The nanobody covers a patch of bacterial triosephosphate isomerase where a β-strand runs beside a helix, with nonpolar side chains between them and lysines and arginines nearby.

Target sequence: MARRPLVMGNWKLNGSKAFTKELIEGLKAELANVNGCDVAIAPPVMYLAEAETALVGSKIVLGAQNVDVNVKGAFTGDISTEMLKDFGAKYIIIGHSERRTYHKESDEFIAKKFAALKKQV

Starting nanobody: QVQLVETGGGLVQAGGSLRLSCAASGRGAGRSVMAWFRQAPGTEREFVALITWDGNTIYADSVKGRFVISRDNDKNMAYLQMNSLKSEDTAIYYCGADLLPGDDFIIDLDEFDYWGQGTQVTVSS

In silico complex, binder last:
């Protein structure tokens, strides 16, 4: 069975606690009657917890803008797939052009992220 | 829409080999990631191996050194060469795939886009 269509709002490098609350409340009101596709947002990692809380009771799905390849251990600063799942993320963006350009992520590195994400499916 | 069909399963004696194939049919242009999982009766589905569009591979510890995943992008095929088979390898083997159109990949953390119906592998002692 094919996946339902998905519309994802990538916040990129934008957000605040206030913005997170206001945007999500507005989306819940405006999208109450939307059918035929799934809707997701991808806030910066700093706002995942607030976004998860604000999305309770809605059909809007949470995503994240990035992930690291390591699962646990001595990788100070990394964010793992399991951490993102713990905060309710269903989708993750990898390979975004801005990361390729500004963080020099190679095709090989992006493939390693993808493999790490899917090992636990 | 894409369909995945696994072939190559069967009965084999311990120590033997089998090669599984996963054919992707239908419209599925672009990059893909393909993987094999297996499930024995009364157990949870278990990851076996994964291969990315550019040939990066990951294996479960239980199969490292015995199984080799490969792909033929021109034919939309993935293969699992299973050597030195053990009775513990007995399971239904499923092929999974994600299709990744474009350069920005939105990845579902809980599921592949497509799954095959599975092919039985039985290793007799």
């Amino acid at each position: 069975m094919a996946r339902r269509p998905l519309v994802m709002g990538n916040w990129k490098l934008n957000g605040s606690k206030a913005f997170t609350k206001e945007l999500i409340e507005g989306l819940k009101a405006e999208l109450a009657n939307v059918n035929g596709c799934d809707v997701a947002i991808a806030p910066p990692v700093m706002y995942l917890a607030e976004a998860e809380t604000a999305l309770v009771g809605s059909k809007i799905v949470l995503g994240a803008q990035n992930v690291d390849v390591n699962v646990k251990g001595a990788f100070t600063g990394d964010i793992s797939t399991e951490m993102l799942k713990d905060f309710g993320a269903k989708y993750i963006i990898i390979g975004h052009s801005e990361r390729r350009t500004y963080h020099k992520e190679s095709d090989e590195f992006i493939a390693k992220k993808f493999a790490a994400l899917k090992k636990q499916v | 829409q894409v369909q995945l069909v696994e072939t190559g399963g069967g009965l084999v004696q311990a120590g033997g080999s089998l090669r599984l194939s996963c054919a992707a049919s239908g419209r599925g242009a672009g990059r893909s990631v393909m993987a094999w999982f297996r499930q024995a009766p009364g157990t949870e589905r278990e990851f076996v191996a994964l291969i990315t569009w550019d040939g990066n591979t990951i294996y479960a510890d239980s199969v490292k050194g015995r199984f080799v995943i490969s792909r033929d992008n021109d034919k939309n095929m993935a293969y699992l060469q299973m050597n030195s088979l053990k009775s513990e390898d007995t399971a239904i083997y499923y092929c999974g795939a994600d299709l990744l159109p474009g350069d920005d990949f939105i990845i579902d953390l809980d599921e592949f886009d497509y799954w095959g119906q599975g092919t039985q592998v039985t290793v007799s002692s």

Every structure and binding outcome here is computed, with no measured affinity behind it. Numbering is sequential along each chain and follows no antibody scheme. Each candidate is made from, and compared with, the best design so far, called the baseline. Mutations are always in the binder, and the residues they contact are the target's.

Problem: The first candidate carries D110W and Y114M in CDR3. D110 only grazes target K85, K90 and V121, and Y114 brushes A2. How does it compare with the start?

Solution: Predicted affinity decreases. W110 rests on K85 and K90 and hydrogen-bonds to the A89 backbone, while M114 skims K118. Binder F37 loses target V121, which may offset those gains.

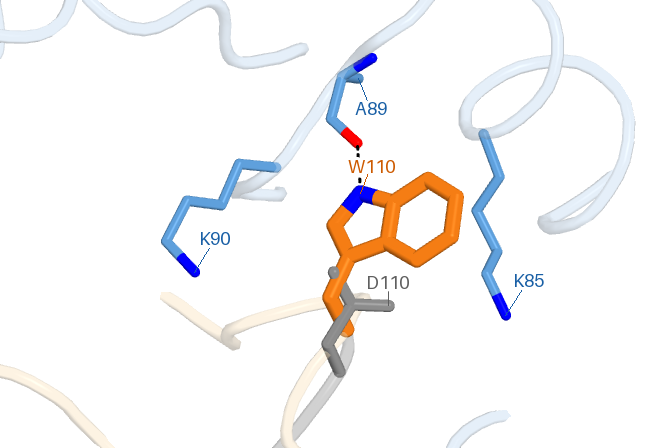
D110W beside target K85, A89 and K90, with the old side chain gray, the new one orange and target residues blue. Only one of the repeated predictions is pictured each time, with dashes for its possible hydrogen bonds; some don't hold up in repeat predictions, and the text doesn't count them.

Problem: In CDR3, D103 lightly touches target G95 and D104 lies against H96. What do D103E and D104T do?

Solution: Computed binding goes up, and this becomes the baseline. T104 keeps H96, while E103 forms a salt bridge and a backbone hydrogen bond with target R100. Glutamate's longer reach plausibly helps despite nearby target D107, though neither mutation is isolated.

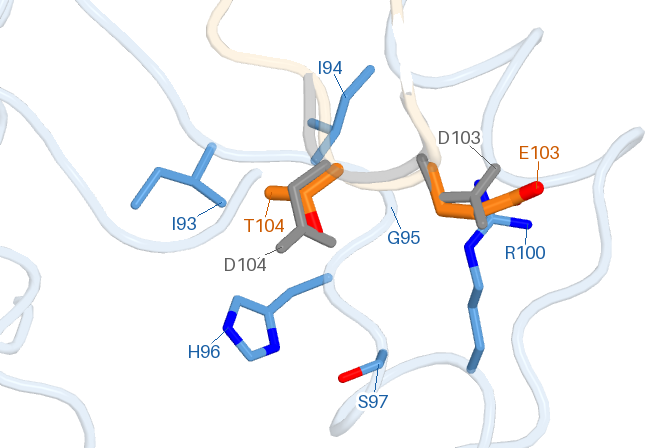
D103E and D104T near target G95, H96 and R100.

Problem: CDR3 residues D98 and L100 both contact F114 on the target helix, and D98 forms a salt bridge with K118. What follows from D98Q and L100W?

Solution: Predicted affinity decreases sharply, and no reliable bound arrangement emerges. Lost charge pairing or crowding by tryptophan could be responsible.

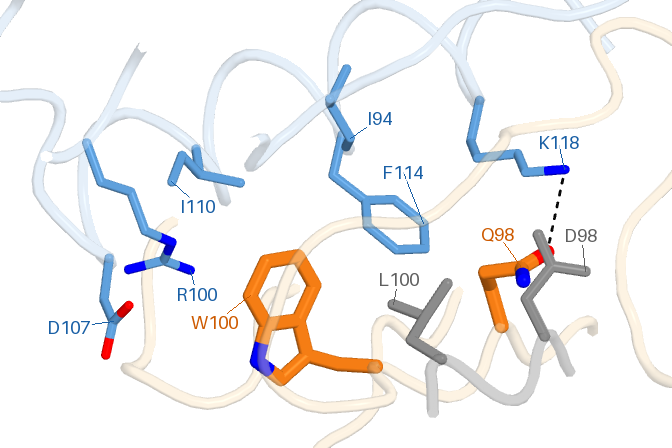
D98Q and L100W with target I110, F114 and K118.

Problem: V33 in CDR1 meets target F114, and I106 in CDR3 meets M8 and Y91. How do V33T and I106N fare?

Solution: The modelled interaction gets much weaker, and the binder sits differently. T33 has no stable partner and N106 makes only glancing contacts, suggesting that polarity suits one or both sites poorly.

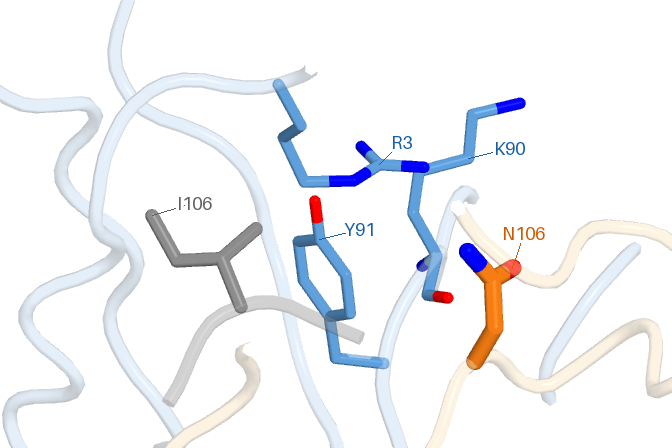
I106N near target R3, K90 and Y91, with the old binder overlaid on the new pose.

Problem: T104Y and F105L alter CDR3, where T104 touches target H96 and F105 lies against I94 and I110, pairing backbones with I94. Which way does binding move?

Solution: Computed binding goes down steeply. Y104 adds I93, but L105 keeps only I94, and binder L50, T52 and L100 lose helix contacts. Leucine may fill the space between strand and helix less well.

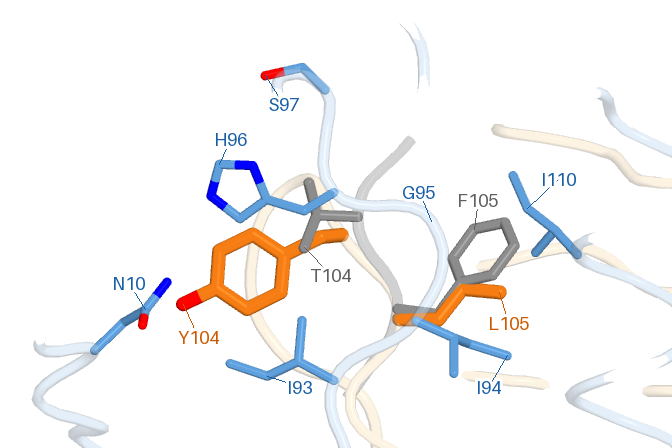
T104Y and F105L among target I93, I94, H96 and I110.

Problem: W53 in CDR2 covers target I110 and A111. D108 in CDR3 pairs with K90, touches Y91 and has a backbone hydrogen bond to K118. What about W53K with D108I?

Solution: This candidate is predicted to bind far worse and cannot be placed with confidence. Putting a charge against nonpolar helix residues is one possible cause.

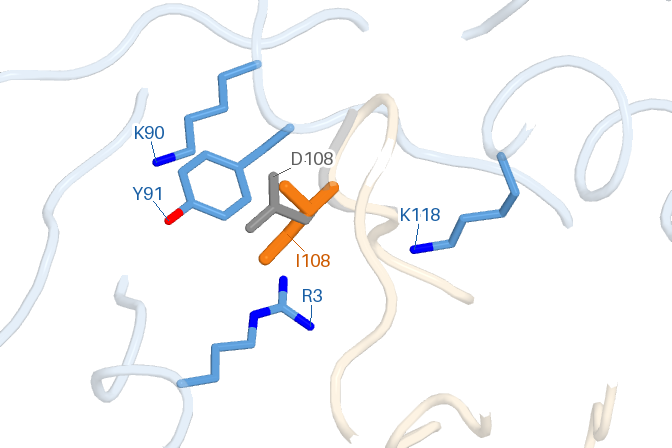
D108I with target K90, Y91 and K118.

Problem: E103D and D108P change the CDR3 residues that form salt bridges with target R100 and K90, respectively. What is the effect?

Solution: The modelled interaction gets weaker. Both backbone hydrogen bonds survive and P108 still touches Y91, but both bridges vanish, and binder D110 switches from target K90 to K85. Aspartate's shorter reach or proline's rigidity may contribute.

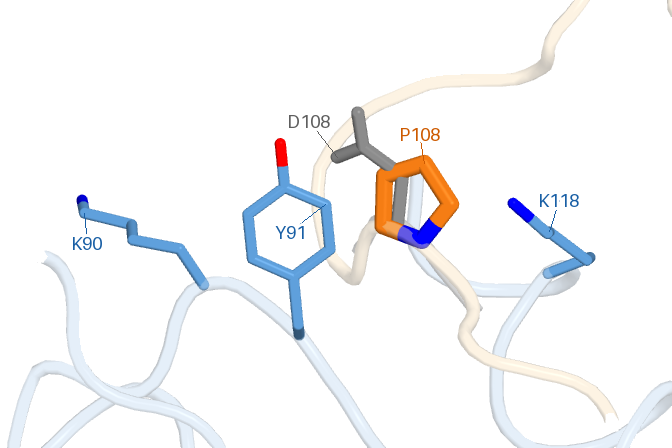
D108P beside target K90, Y91 and K118.

Problem: I58 in CDR2 contacts target A115 and K119, while T104 in CDR3 contacts H96. How does a candidate with I58F and T104E compare?

Solution: It is predicted to bind better and becomes the baseline. F58 spreads over A111, K112 and A115, and E104 touches I93 as well as H96. A broad ring may suit this helix face, although either mutation could supply the gain.

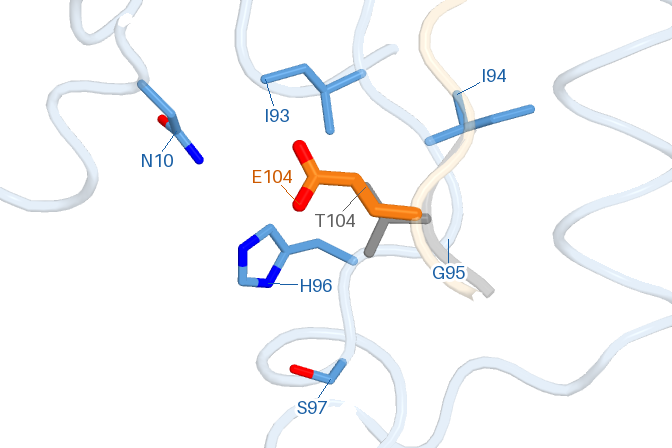
T104E near target I93 and H96.

Problem: F58I restores isoleucine where the CDR2 ring meets target A111, K112 and A115. E111A changes a CDR3 residue whose backbone bonds to K118. What happens?

Solution: Predicted affinity decreases greatly. I58 returns to A115 and K119, the new alanine keeps the backbone bond, and binder L50 shifts from target F114 to K118. Losing the ring, or an acid near lysines, may be costly.

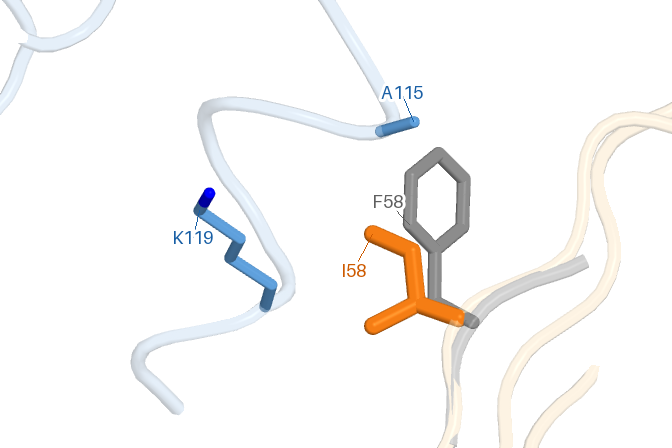
F58I by target A115 and K119, with the old binder overlaid on the new pose.

Problem: L50 in CDR2 sits against target F114, and F112 in CDR3 against K118 and V121. What comes of L50Y and F112Y?

Solution: The candidate is predicted to bind much worse. Y50 moves to A115, Y112 loses V121, and binder F47 and L100 lose target K119 and F114, respectively. The tyrosines may disturb a close fit along the helix.

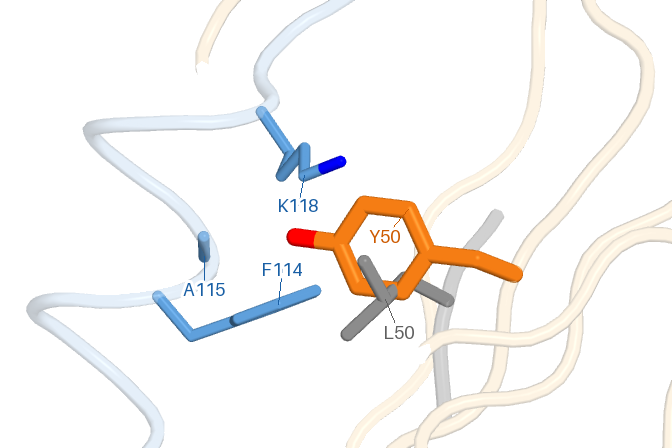
L50Y alongside target F114, A115 and K118.

Problem: F112Y, at the same site by K118 and V121, now accompanies L109M. In CDR3, L109 nestles among target K85, K90, I92 and L117. How does this pair do?

Solution: Computed binding goes down markedly. M109 adds T81, and Y112 keeps its partners while hydrogen-bonding to the K118 backbone. These contacts do not explain the drop, though both candidates with F112Y fare badly.

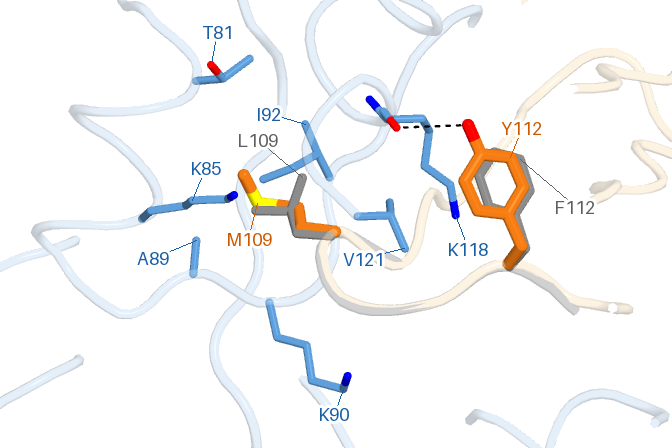
L109M and F112Y among target T81, K85, K118 and V121.

Problem: In CDR2, D54 lies near the like-charged target D107, and F58 covers A111, K112 and A115. What do D54R and F58I bring?

Solution: Predicted affinity decreases. R54 touches A111 and forms a salt bridge with E108, while I58 again contacts A115 and K119. Losing the ring probably outweighs any benefit from the charge reversal.

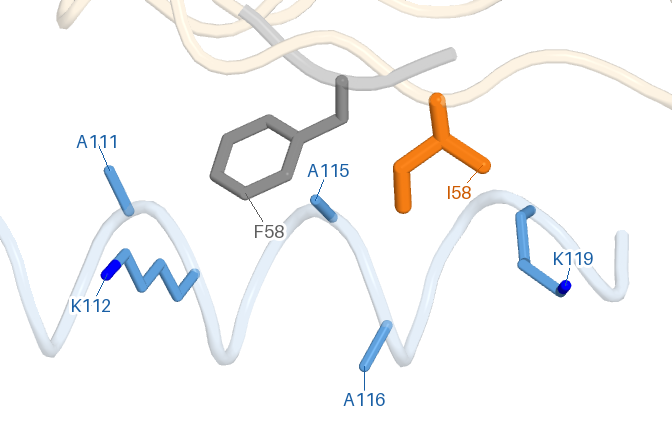
F58I against target A111, K112, A115 and K119.

Problem: In CDR3, F105 contacts target I94 and I110, and I107 tucks among I94, F114, L117 and K118. Where do F105I and I107S lead?

Solution: The modelled interaction gets far weaker. Backbone pairing with the strand persists, but I105 trades its side-chain partners for F114. S107 hydrogen-bonds to K118 yet loses I94 and L117. Reduced nonpolar burial is the likely cost.

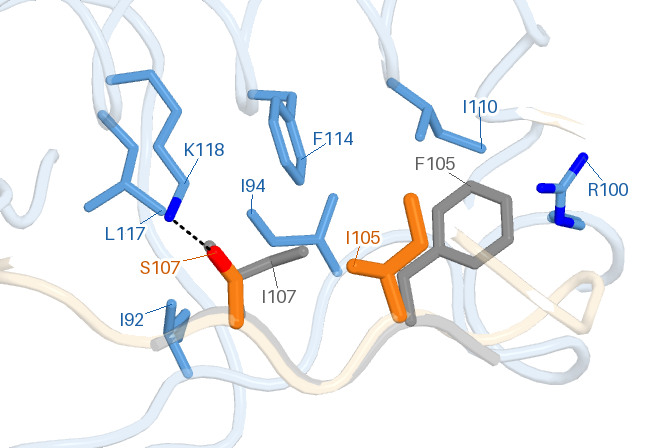
F105I and I107S among target I94, I110, F114, L117 and K118.

Problem: F105I is now paired with D108Y. F105 lies on target I94 and I110, while D108 engages K90, Y91 and K118. What is the result?

Solution: Computed binding goes down. I105 touches I94 and F114 but misses I110, and Y108 lies on K90 and Y91 without a salt bridge. As with leucine, the missing ring at 105 may matter.

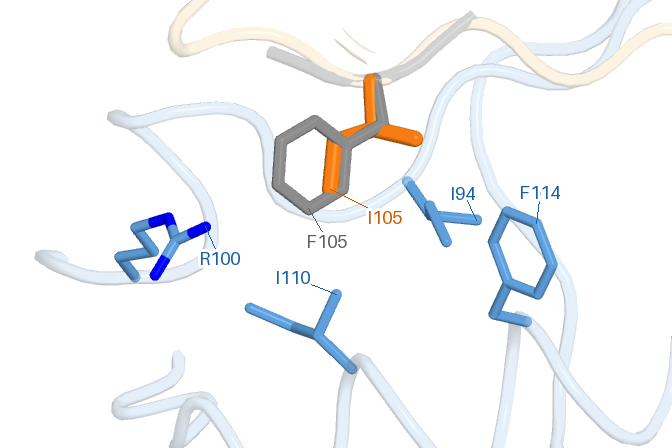
F105I near target I94, I110 and F114.

Problem: F105D and F112L replace two CDR3 rings, one on target I94 and I110, the other on K118 and V121. How does binding respond?

Solution: Predicted affinity decreases substantially, and the binder's placement is uncertain. Burying aspartate among isoleucines is probably unfavorable, and the smaller L112 may add to the loss.

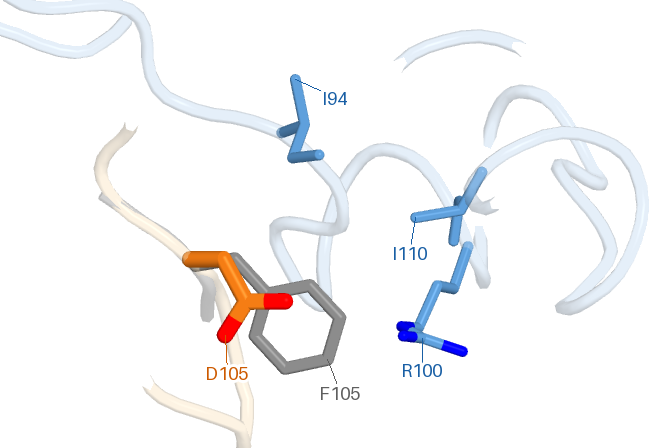
F105D with target I94, R100 and I110.

Problem: R31 in CDR1 sits near another positive charge, target R100, while binder L100 in CDR3 rests on F114. What do R31N and L100R do?

Solution: This pair is predicted to bind far worse. Neither new residue holds a lasting contact, and binder F58 loses target K112. Any relief of repulsion seems smaller than the cost of losing leucine against F114.

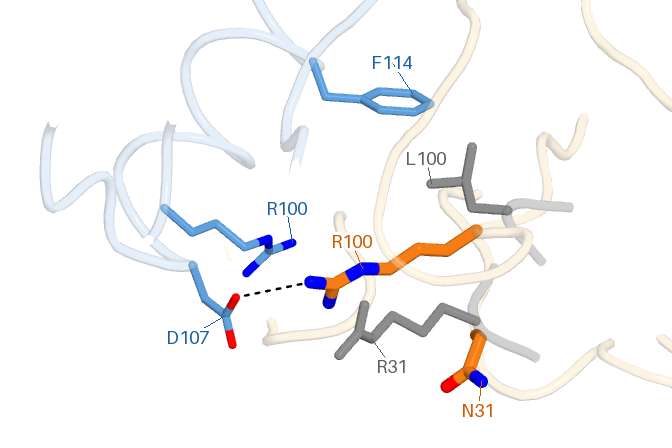
R31N and L100R with target R100, D107 and F114.

Problem: CDR3 residues L100 and I107 share target F114, and I107 also meets I94, L117 and K118. How do L100K and I107F fare?

Solution: Computed binding goes down a long way, leaving no dependable pose to inspect. A charge beside F114 or an oversized ring at 107 could explain it.

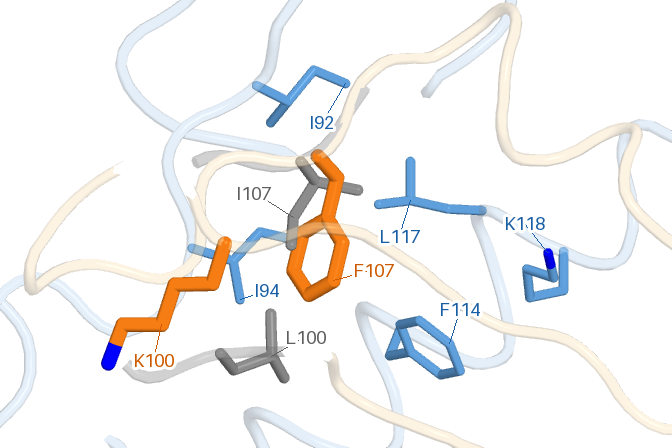
L100K and I107F with target I94, F114 and L117.

Problem: In CDR3, D108 pairs with target K90 and touches Y91, while L109 contacts K85, K90, I92 and L117. What follows from D108W and L109I?

Solution: Predicted affinity increases, and both mutations join the baseline. W108 lies on K90 and Y91, I109 adds T81, and both keep their backbone hydrogen bonds. Binder F37 and D110 gain packing with target K119 and K90, respectively. Broader nonpolar contact apparently more than repays the lost salt bridge.

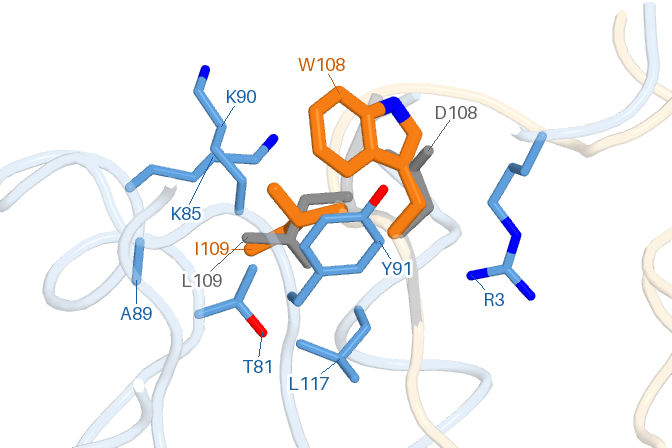
D108W and L109I among target T81, K85, K90 and Y91.

That candidate is the best overall. It carries I58F, D103E, D104E, D108W and L109I, and is predicted to bind far better than the start.

Final nanobody: QVQLVETGGGLVQAGGSLRLSCAASGRGAGRSVMAWFRQAPGTEREFVALITWDGNTFYADSVKGRFVISRDNDKNMAYLQMNSLKSEDTAIYYCGADLLPGEEFIIWIDEFDYWGQGTQVTVSS

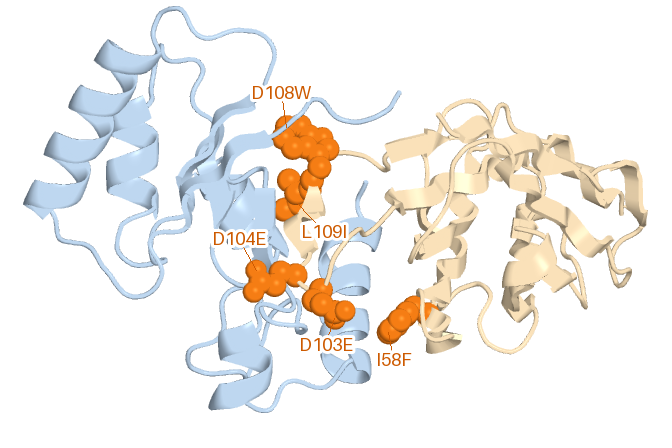
The final complex, with the target pale blue, the binder pale orange and side chains that differ from the start as orange spheres.

The predictions favor a CDR3 that pairs its backbone at 105, 107 and 109 with target I94, I92 and K90 while presenting nonpolar side chains toward the helix. The preferred set is phenylalanine at 105, isoleucine at 107 and a branched aliphatic residue at 109. Around target F114 they favor keeping binder V33, L50, W53 and L100, with D98 paired to target K118. Phenylalanines at binder 58 and 112 cover the helix face and its end.

Along the rest of CDR3, the best design has glutamates at 103 and 104, by target R100 and H96, and tryptophan at 108, against K90 and Y91. Because the mutations come in pairs, these individual preferences remain inferences. The predictions argue against putting polar or charged groups at the nonpolar positions, removing the rings at 58 and 105, or using tyrosine at 50 or 112. An added hydrogen bond or salt bridge does not by itself ensure stronger predicted binding.